# Substitutions in a minibinder directed at CsgC

The target is the curli assembly protein CsgC from Pontibacter, or possibly one domain of it.

Target sequence: MIMFNVDNIAPTASQCMAHMNIQRGNGLLVVSGMFENKSPQTVYLSYKFKCIRVSATGRSANSQSGSFVAAPDQIVSFSKTSLCIRPSDSYDLLLEIYDGKLLLASQALAVPQL

Starting binder sequence: DPVEIEIRVGDTIVPKSLPEDVSDEEFNEQLFLALRDGQEQHPGARARVRIRLDGQPFEMVNTFPPAPN

In silico complex, binder last:
């Protein structure tokens, strides 16, 4: 009997994509993170999702983080943030996907001041 | 107004226009597919995406991973 140890093979970055989905409604912008695993391996990853709002009176920052599992060809959605968009404000969002300390994928989204 | 998407990678510009009444699901799918194609065609590049959706401008920035050795 031959037993093989199969190491977890981290996905190559070309097999992975981080993306923010945008949904509209009644003056709100709902942004959610998603990840698509195009690798042949089940992956165990983490995310950080940051939102910075800048207004005339100040700046606010919120962050979320967590872990997730994605099977081959699976799309995983996580973190929802509702933004009440005001013309005088700007918003900067950042989604990062990590394998341990290794950044695999990222996307930034900016909603500029009008 | 139609939904406009413009992906810029270096000097390459890839425009895409969608109908004014596009659903959120179709918009997100088309945007995702366009970015995935950009990643495959331009590994290691930084992409800047300009979007106009219901008059609201957005900008996305992706840092595409380098090609595997």
């Amino acid at each position: 009997m031959i037993m093989f140890n199969v190491d977890n093979i981290a996905p190559t970055a070309s097999q992975c994509m981080a993306h923010m989905n945008i949904q509209r409604g009644n003056g709100l912008l709902v942004v959610s993170g998603m990840f698509e695993n195009k690798s042949p391996q089940t992956v165990y990853l983490s995310y950080k999702f940051k939102c910075i709002r800048v207004s005339a009176t100040g700046r606010s920052a919120n962050s979320q983080s967590g872990s997730f599992v994605a099977a081959p060809d699976q799309i995983v959605s996580f973190s929802k943030t509702s933004l009440c968009i005001r013309p005088s404000d700007s918003y900067d969002l950042l989604l990062e996907i990590y394998d341990g300390k290794l950044l695999l994928a990222s996307q930034a989204l900016a909603v500029p001041q009008l | 107004d139609p939904v406009e998407i413009e992906i810029r990678v270096g000097d390459t510009i890839v425009p895409k226009s969608l109908p004014e009444d596009v659903s959120d699901e179709e918009f997100n799918e088309q945007l995702f597919l366009a970015l995935r194609d950009g990643q495959e065609q331009h590994p290691g590049a930084r992409a800047r995406v300009r979007i106009r959706l219901d008059g609201q401008p957005f900008e996305m920035v992706n840092t595409f991973p380098p090609a595997p050795n």

All structures and binding effects below come from computation rather than measurement.

## 1. Mutant F27L+L35M

By the model's reckoning, F27L+L35M is a much weaker binder than the template, here the starting design. Both substitutions lie in binder helix 1. F27 rests against target I22, whereas L27 only grazes target R24. M35 keeps the contact of L35 with target M17, but binder L31 loses target H19. The smaller side chain at 27 may cover I22 poorly, although neither substitution is tested alone.

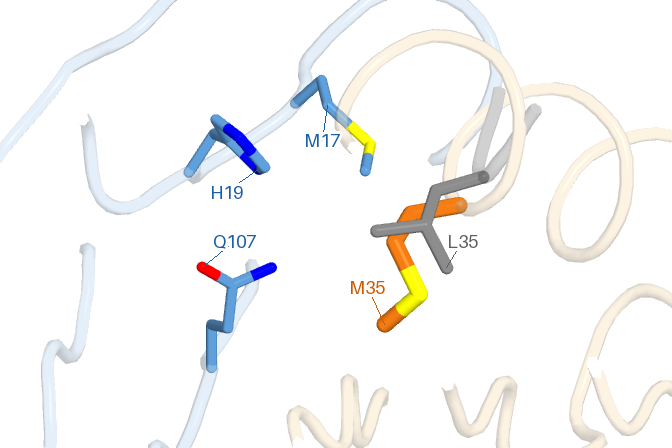
L35M is shown near target M17, H19 and Q107, with the old side chain gray, the new one orange and target residues blue. In every panel, a dashed line is a polar contact in that particular model; only those that persist from model to model count as bonds in the text.

## 2. Mutant E59L

Should E59L be adopted, the target is expected to be held about equally tightly. Position 59, in binder strand 4, makes a backbone-to-backbone hydrogen bond with target A110, which leucine can form just as glutamate does. The template is unchanged.

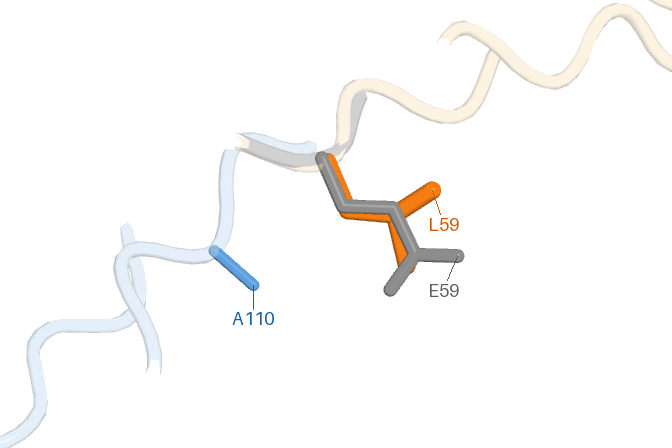
E59L is shown beside target A110.

## 3. Mutant F27Y+F32L

After F27Y+F32L, the binder is predicted to hold the target far more loosely than the template does. In helix 1 of the template, F27 meets target I22, and F32 lies across target M17, H19, M34 and E36. The mutant cannot be placed reliably on the target. A hydroxyl near nonpolar I22, the loss of the broad ring at 32, or both could be responsible.

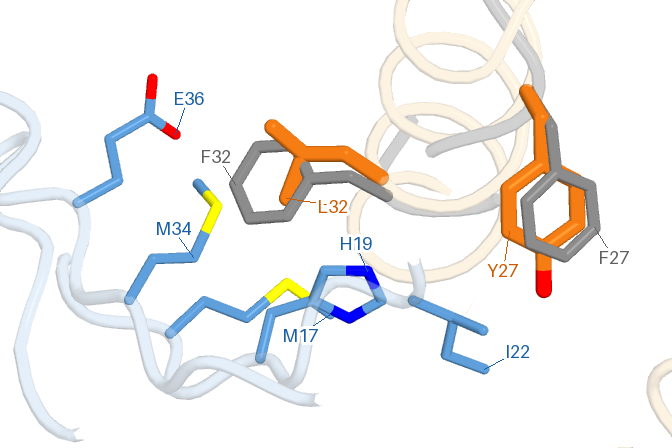
F27Y+F32L is overlaid on the template's pose, with target M17, H19, I22, M34 and E36.

## 4. Mutant F58L

For F58L, binding to the target probably improves. F58, in binder strand 4, contacts a hydrophobic patch of target I22, L29, L109 and V111, while L58 keeps only L29 and V111. A shorter reach does not itself explain a gain, but leucine may fit the patch with less crowding. This mutant becomes the template.

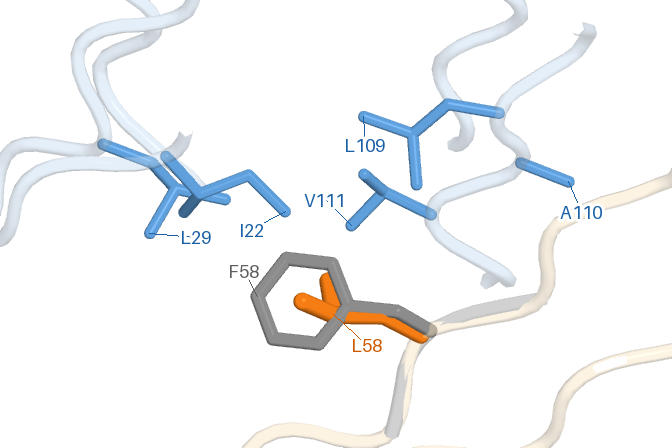
F58L is shown among target I22, L29, L109, A110 and V111.

## 5. Mutant T63L

The modelled interface after T63L is plausibly as stable as before. T63, in binder strand 4, only brushes target S106, whereas L63 forms a backbone hydrogen bond with it. Binder F32 and M60 lose their contacts with target M34 and I22, respectively, which may offset the added bond. T63 is retained.

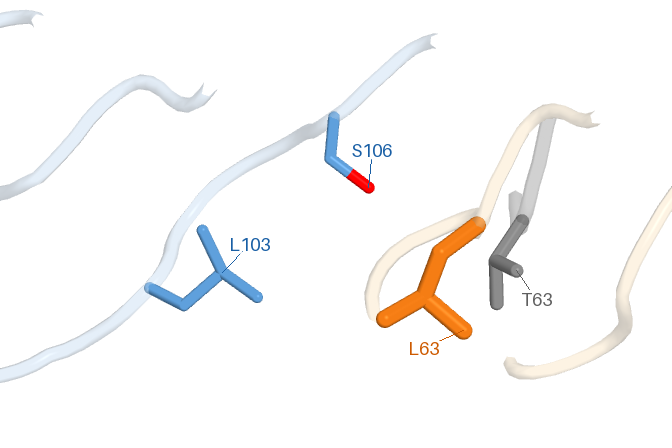
T63L is shown with target L103 and S106.

## 6. Mutant L58F+P65K

L58F+P65K is a large predicted loss for binding. The restored F58 reaches target L109 as well as L29 and V111. In the binder's C-terminal loop, P65 sits against target A13 and S14, but K65 merely skims target L104. Binder Q39 also loses a hydrogen bond to the backbone of target S14. Mutant 4 suggests that the reversion carries part of the cost, and a charge near a largely nonpolar surface may add to it.

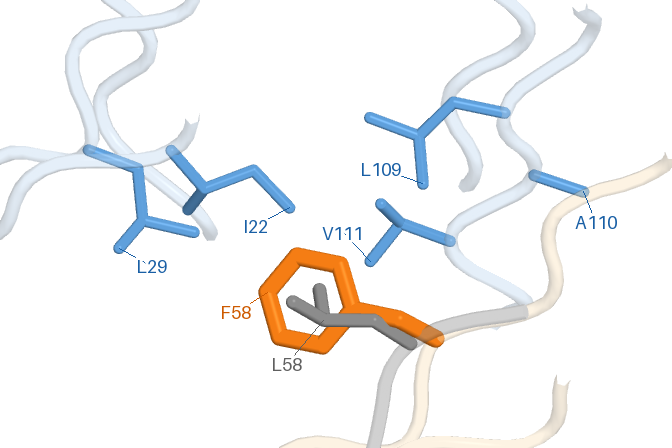
L58F is shown among target I22, L29, L109, A110 and V111.

## 7. Mutant F32E+E59V

The model rates F32E+E59V a much weaker binder than the template, and its placement on the target is uncertain. The pair replaces the helix 1 ring covering target M17, H19, M34 and E36, along with the strand residue bonded to target A110. Since position 59 tolerates leucine, F32E is the likelier cause, as it would put a negative charge near target E36. An effect of valine cannot be excluded.

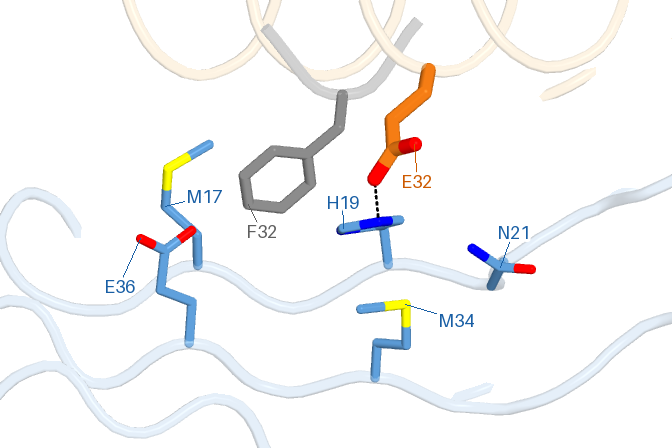
F32E is shown with target M17, H19, N21, M34 and E36.

## 8. Mutant Q56E+P66S

Should Q56E+P66S be adopted, the target is expected to be held far more weakly. Q56, in binder strand 4, lightly touches target I85, V111 and P112, while E56 lies against target L114. Binder loop residue P66 has no stable contact, and S66 only grazes target A13. Binder V22 and D24 each lose a hydrogen bond to target R24. A charge among nonpolar residues or a looser loop could contribute, but the two are not separated.

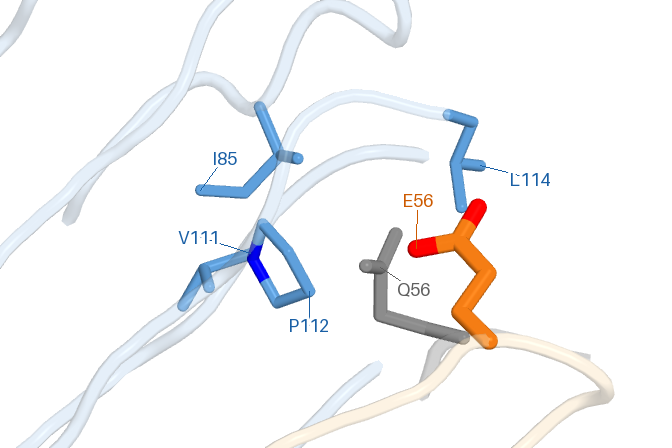
Q56E is shown with target I85, V111, P112 and L114.

## 9. Mutant E59K+P65F

After E59K+P65F, the binder is predicted to hold the target more tightly than the template does. K59 preserves the backbone bond to target A110. Whereas P65 touches only target A13 and S14, F65 settles into a largely hydrophobic pocket formed by target P11, T12, A13, C16, M17, A18, F35, I97, L104 and A105. Binder T63 gains a backbone bond to target S106, though binder L31 and F32 give up some contact. Burial of the ring is an attractive explanation, but this mutant cannot apportion the gain. Both substitutions join F58L in the template.

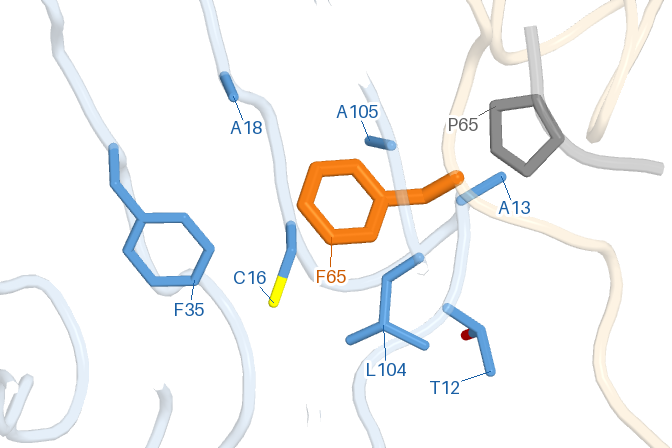
P65F is shown with target T12, A13, C16, A18, F35, L104 and A105.

## 10. Mutant Q39L

For Q39L, binding probably deteriorates sharply. Q39, in binder helix 1, hydrogen-bonds to the backbone of target A13 and C16 and lies against target A13 and M17. No dependable complex emerges with leucine. Its side chain cannot form hydrogen bonds, so it would presumably leave those backbone groups covered but unpaired.

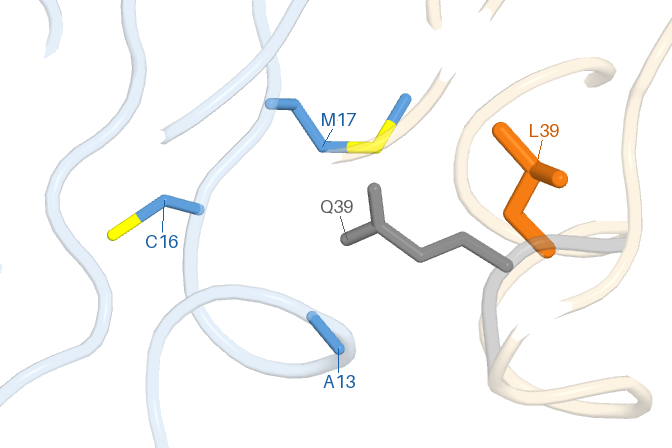
Q39L is shown with target A13, C16 and M17.

## 11. Mutant F32W+F65L

The modelled interface after F32W+F65L is plausibly much less stable. W32 keeps the contacts of F32 with target M17 and H19 and adds target E36. L65 leaves the pocket that F65 fills and touches only target L103, while binder Q39 loses its bond to target C16. The vacated pocket is the likeliest cause, although the bulkier tryptophan may also displace the binder.

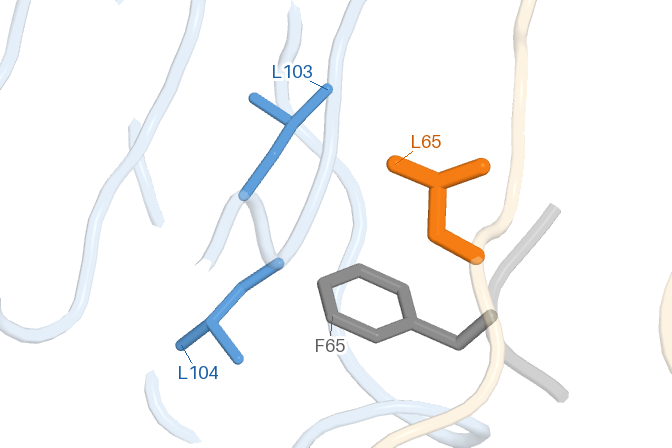
F65L is shown with target L103 and L104, with the template overlaid on the mutant's pose.

## 12. Mutant F64Y

F64Y is predicted to be roughly binding-neutral. Binder loop residue F64 only skims target L104 and A105, whereas Y64 rests against target A13 and A105. Binder L31 and F32 regain contacts, but binder Q39 loses its bond to target C16, and binder L58 loses target L29. These shifts may cancel, and the template keeps F64.

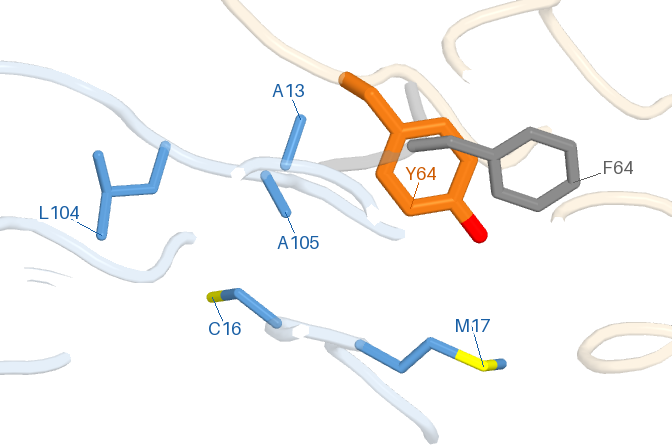
F64Y is shown with target A13, C16, M17, L104 and A105.

## 13. Mutant M60Y

By the model's reckoning, M60Y is a far weaker binder than the template. M60, in binder strand 4, makes only slight contact with target A108 and L109, yet tyrosine leaves the binding mode unresolved. Those contacts do not explain the loss. A rigid ring may fail to fit where flexible methionine can, disturbing the backbone pairing on either side.

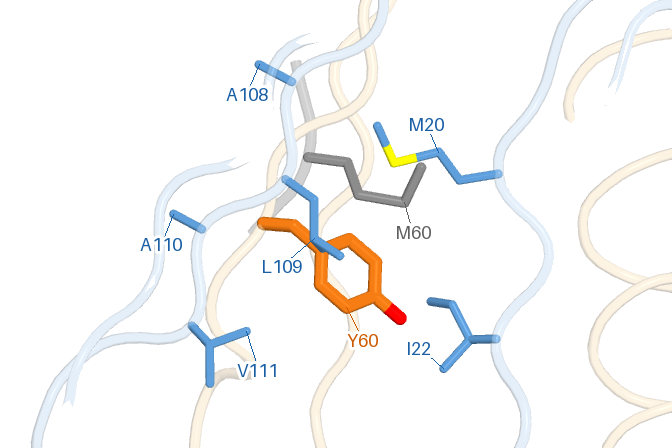
M60Y is overlaid on the template's pose, with target M20, I22 and A108 through V111.

## 14. Mutant F27E+Q56K

Should F27E+Q56K be adopted, the target is expected to be held much more weakly. In the template, binder F27 contacts target I22, and binder Q56 contacts target I85 and V111. The mutant has no well-defined position on the target. Both substitutions bring a charge to a nonpolar surface, so either could be costly.

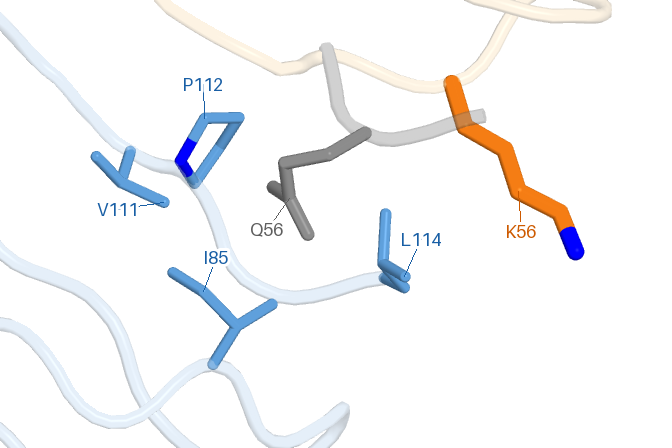
Q56K is overlaid on the template's pose, with target I85, V111, P112 and L114.

## 15. Mutant L58I

After L58I, the binder is predicted to hold the target far more loosely than the template does. Binder L58 fits against target L29 and V111, but its isomer yields no trustworthy complex. Isoleucine branches next to the backbone, unlike leucine and phenylalanine, which both allow a defined interface. Shape therefore appears to matter here beyond hydrophobicity.

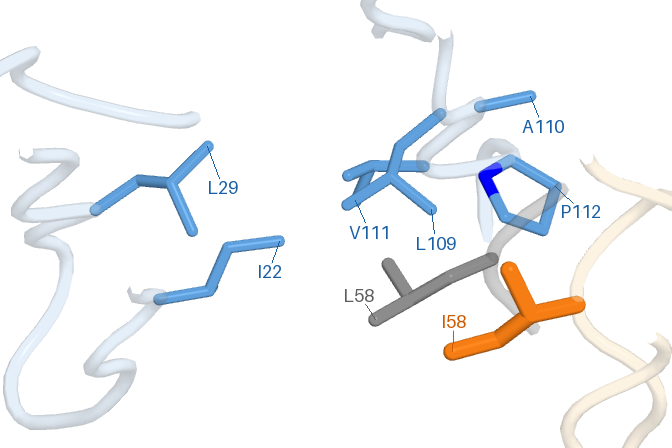
L58I is shown with target I22, L29 and L109 through P112.

## 16. Mutant K59E

For K59E, binding probably deteriorates. The backbone bond to target A110 survives, but binder Q56, L58 and T63 lose interactions with target I85, L29 and S106, respectively, while helix 1 gains some contact. This reversion isolates a predicted benefit of lysine in the presence of F65. No salt bridge accounts for it, and because E59L is neutral in the starting design, the benefit may involve more than removing a negative charge. K59 stays.

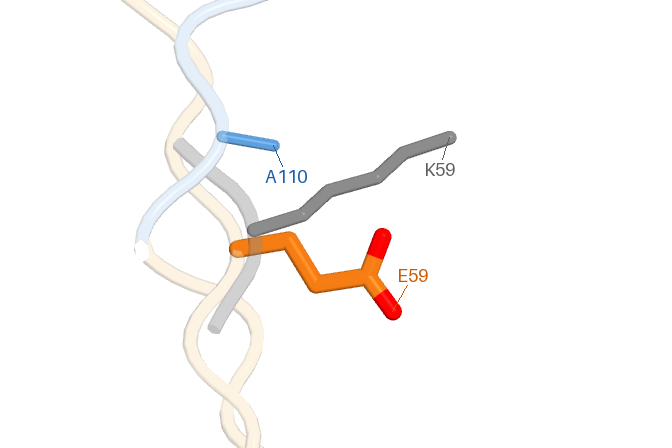
K59E is shown beside target A110.

## 17. Mutant D54N

The modelled interface after D54N is plausibly far less stable. D54, in the binder loop before strand 4, forms a salt bridge with target R24. Asparagine is similar in size but uncharged, and the mutant cannot be positioned with any certainty. The charge pair thus appears to anchor this end of the interface.

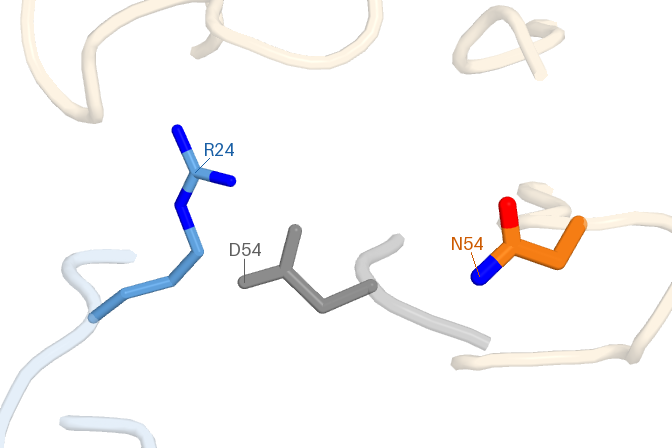
D54N is overlaid on the template's pose, beside target R24.

## 18. Mutant L35F

L35F is a large predicted loss for binding. L35, in binder helix 1, only grazes target M17, and F35 presses more fully against it. Binder M60 gains contacts too, but binder Q39 loses its packing against target A13, and binder F65 loses target T12 and C16. The larger ring may pry the binder away from the pocket, so the template keeps L35.

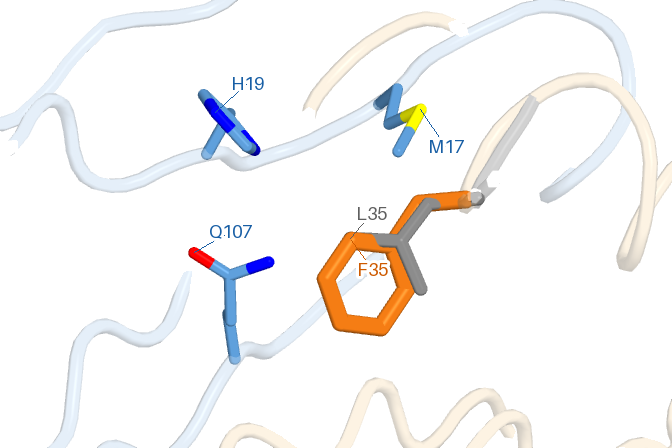
L35F is shown with target M17, H19 and Q107.

## Final design and interface preferences

The best design is mutant 9, which carries F58L+E59K+P65F and is predicted to bind far better than the starting design, with a confidently modelled interface.

Final binder sequence: DPVEIEIRVGDTIVPKSLPEDVSDEEFNEQLFLALRDGQEQHPGARARVRIRLDGQPLKMVNTFFPAPN

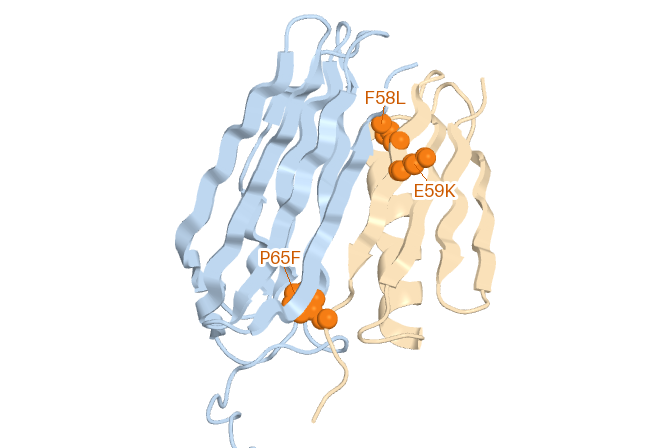
The final complex is shown with the target pale blue, the binder pale orange and the side chains changed by F58L+E59K+P65F as orange spheres.

The predictions favor a binder strand that pairs through positions 59, 61 and 63 with the backbone of target A110, A108 and S106. Along it, they favor leucine at 58 against target L29 and V111, flexible methionine at 60, and lysine over glutamate at 59. In the following loop, they favor phenylalanine at 65, filling the pocket around target A18, F35 and I97.

Polar anchors complete the modelled interface. Binder Q39 supplies an amide for the backbone of target A13 and C16, and binder D54 supplies a negative charge for target R24, which also pairs with binder D24. Binder F27 and F32, covering target I22 and target M17 and H19, appear worth keeping, although they are only ever changed in double mutants.

The predictions disfavor isoleucine at 58, aromatic rings at 35 or 60, leucine at 39 and loss of the charge at 54. With less certainty, they also disfavor charges at 27, 32, 56 or 65. Positions 63 and 64 tolerate the substitutions tried. Added contact is a poor guide by itself, since the predictions favor side chains that fit without displacing the anchors.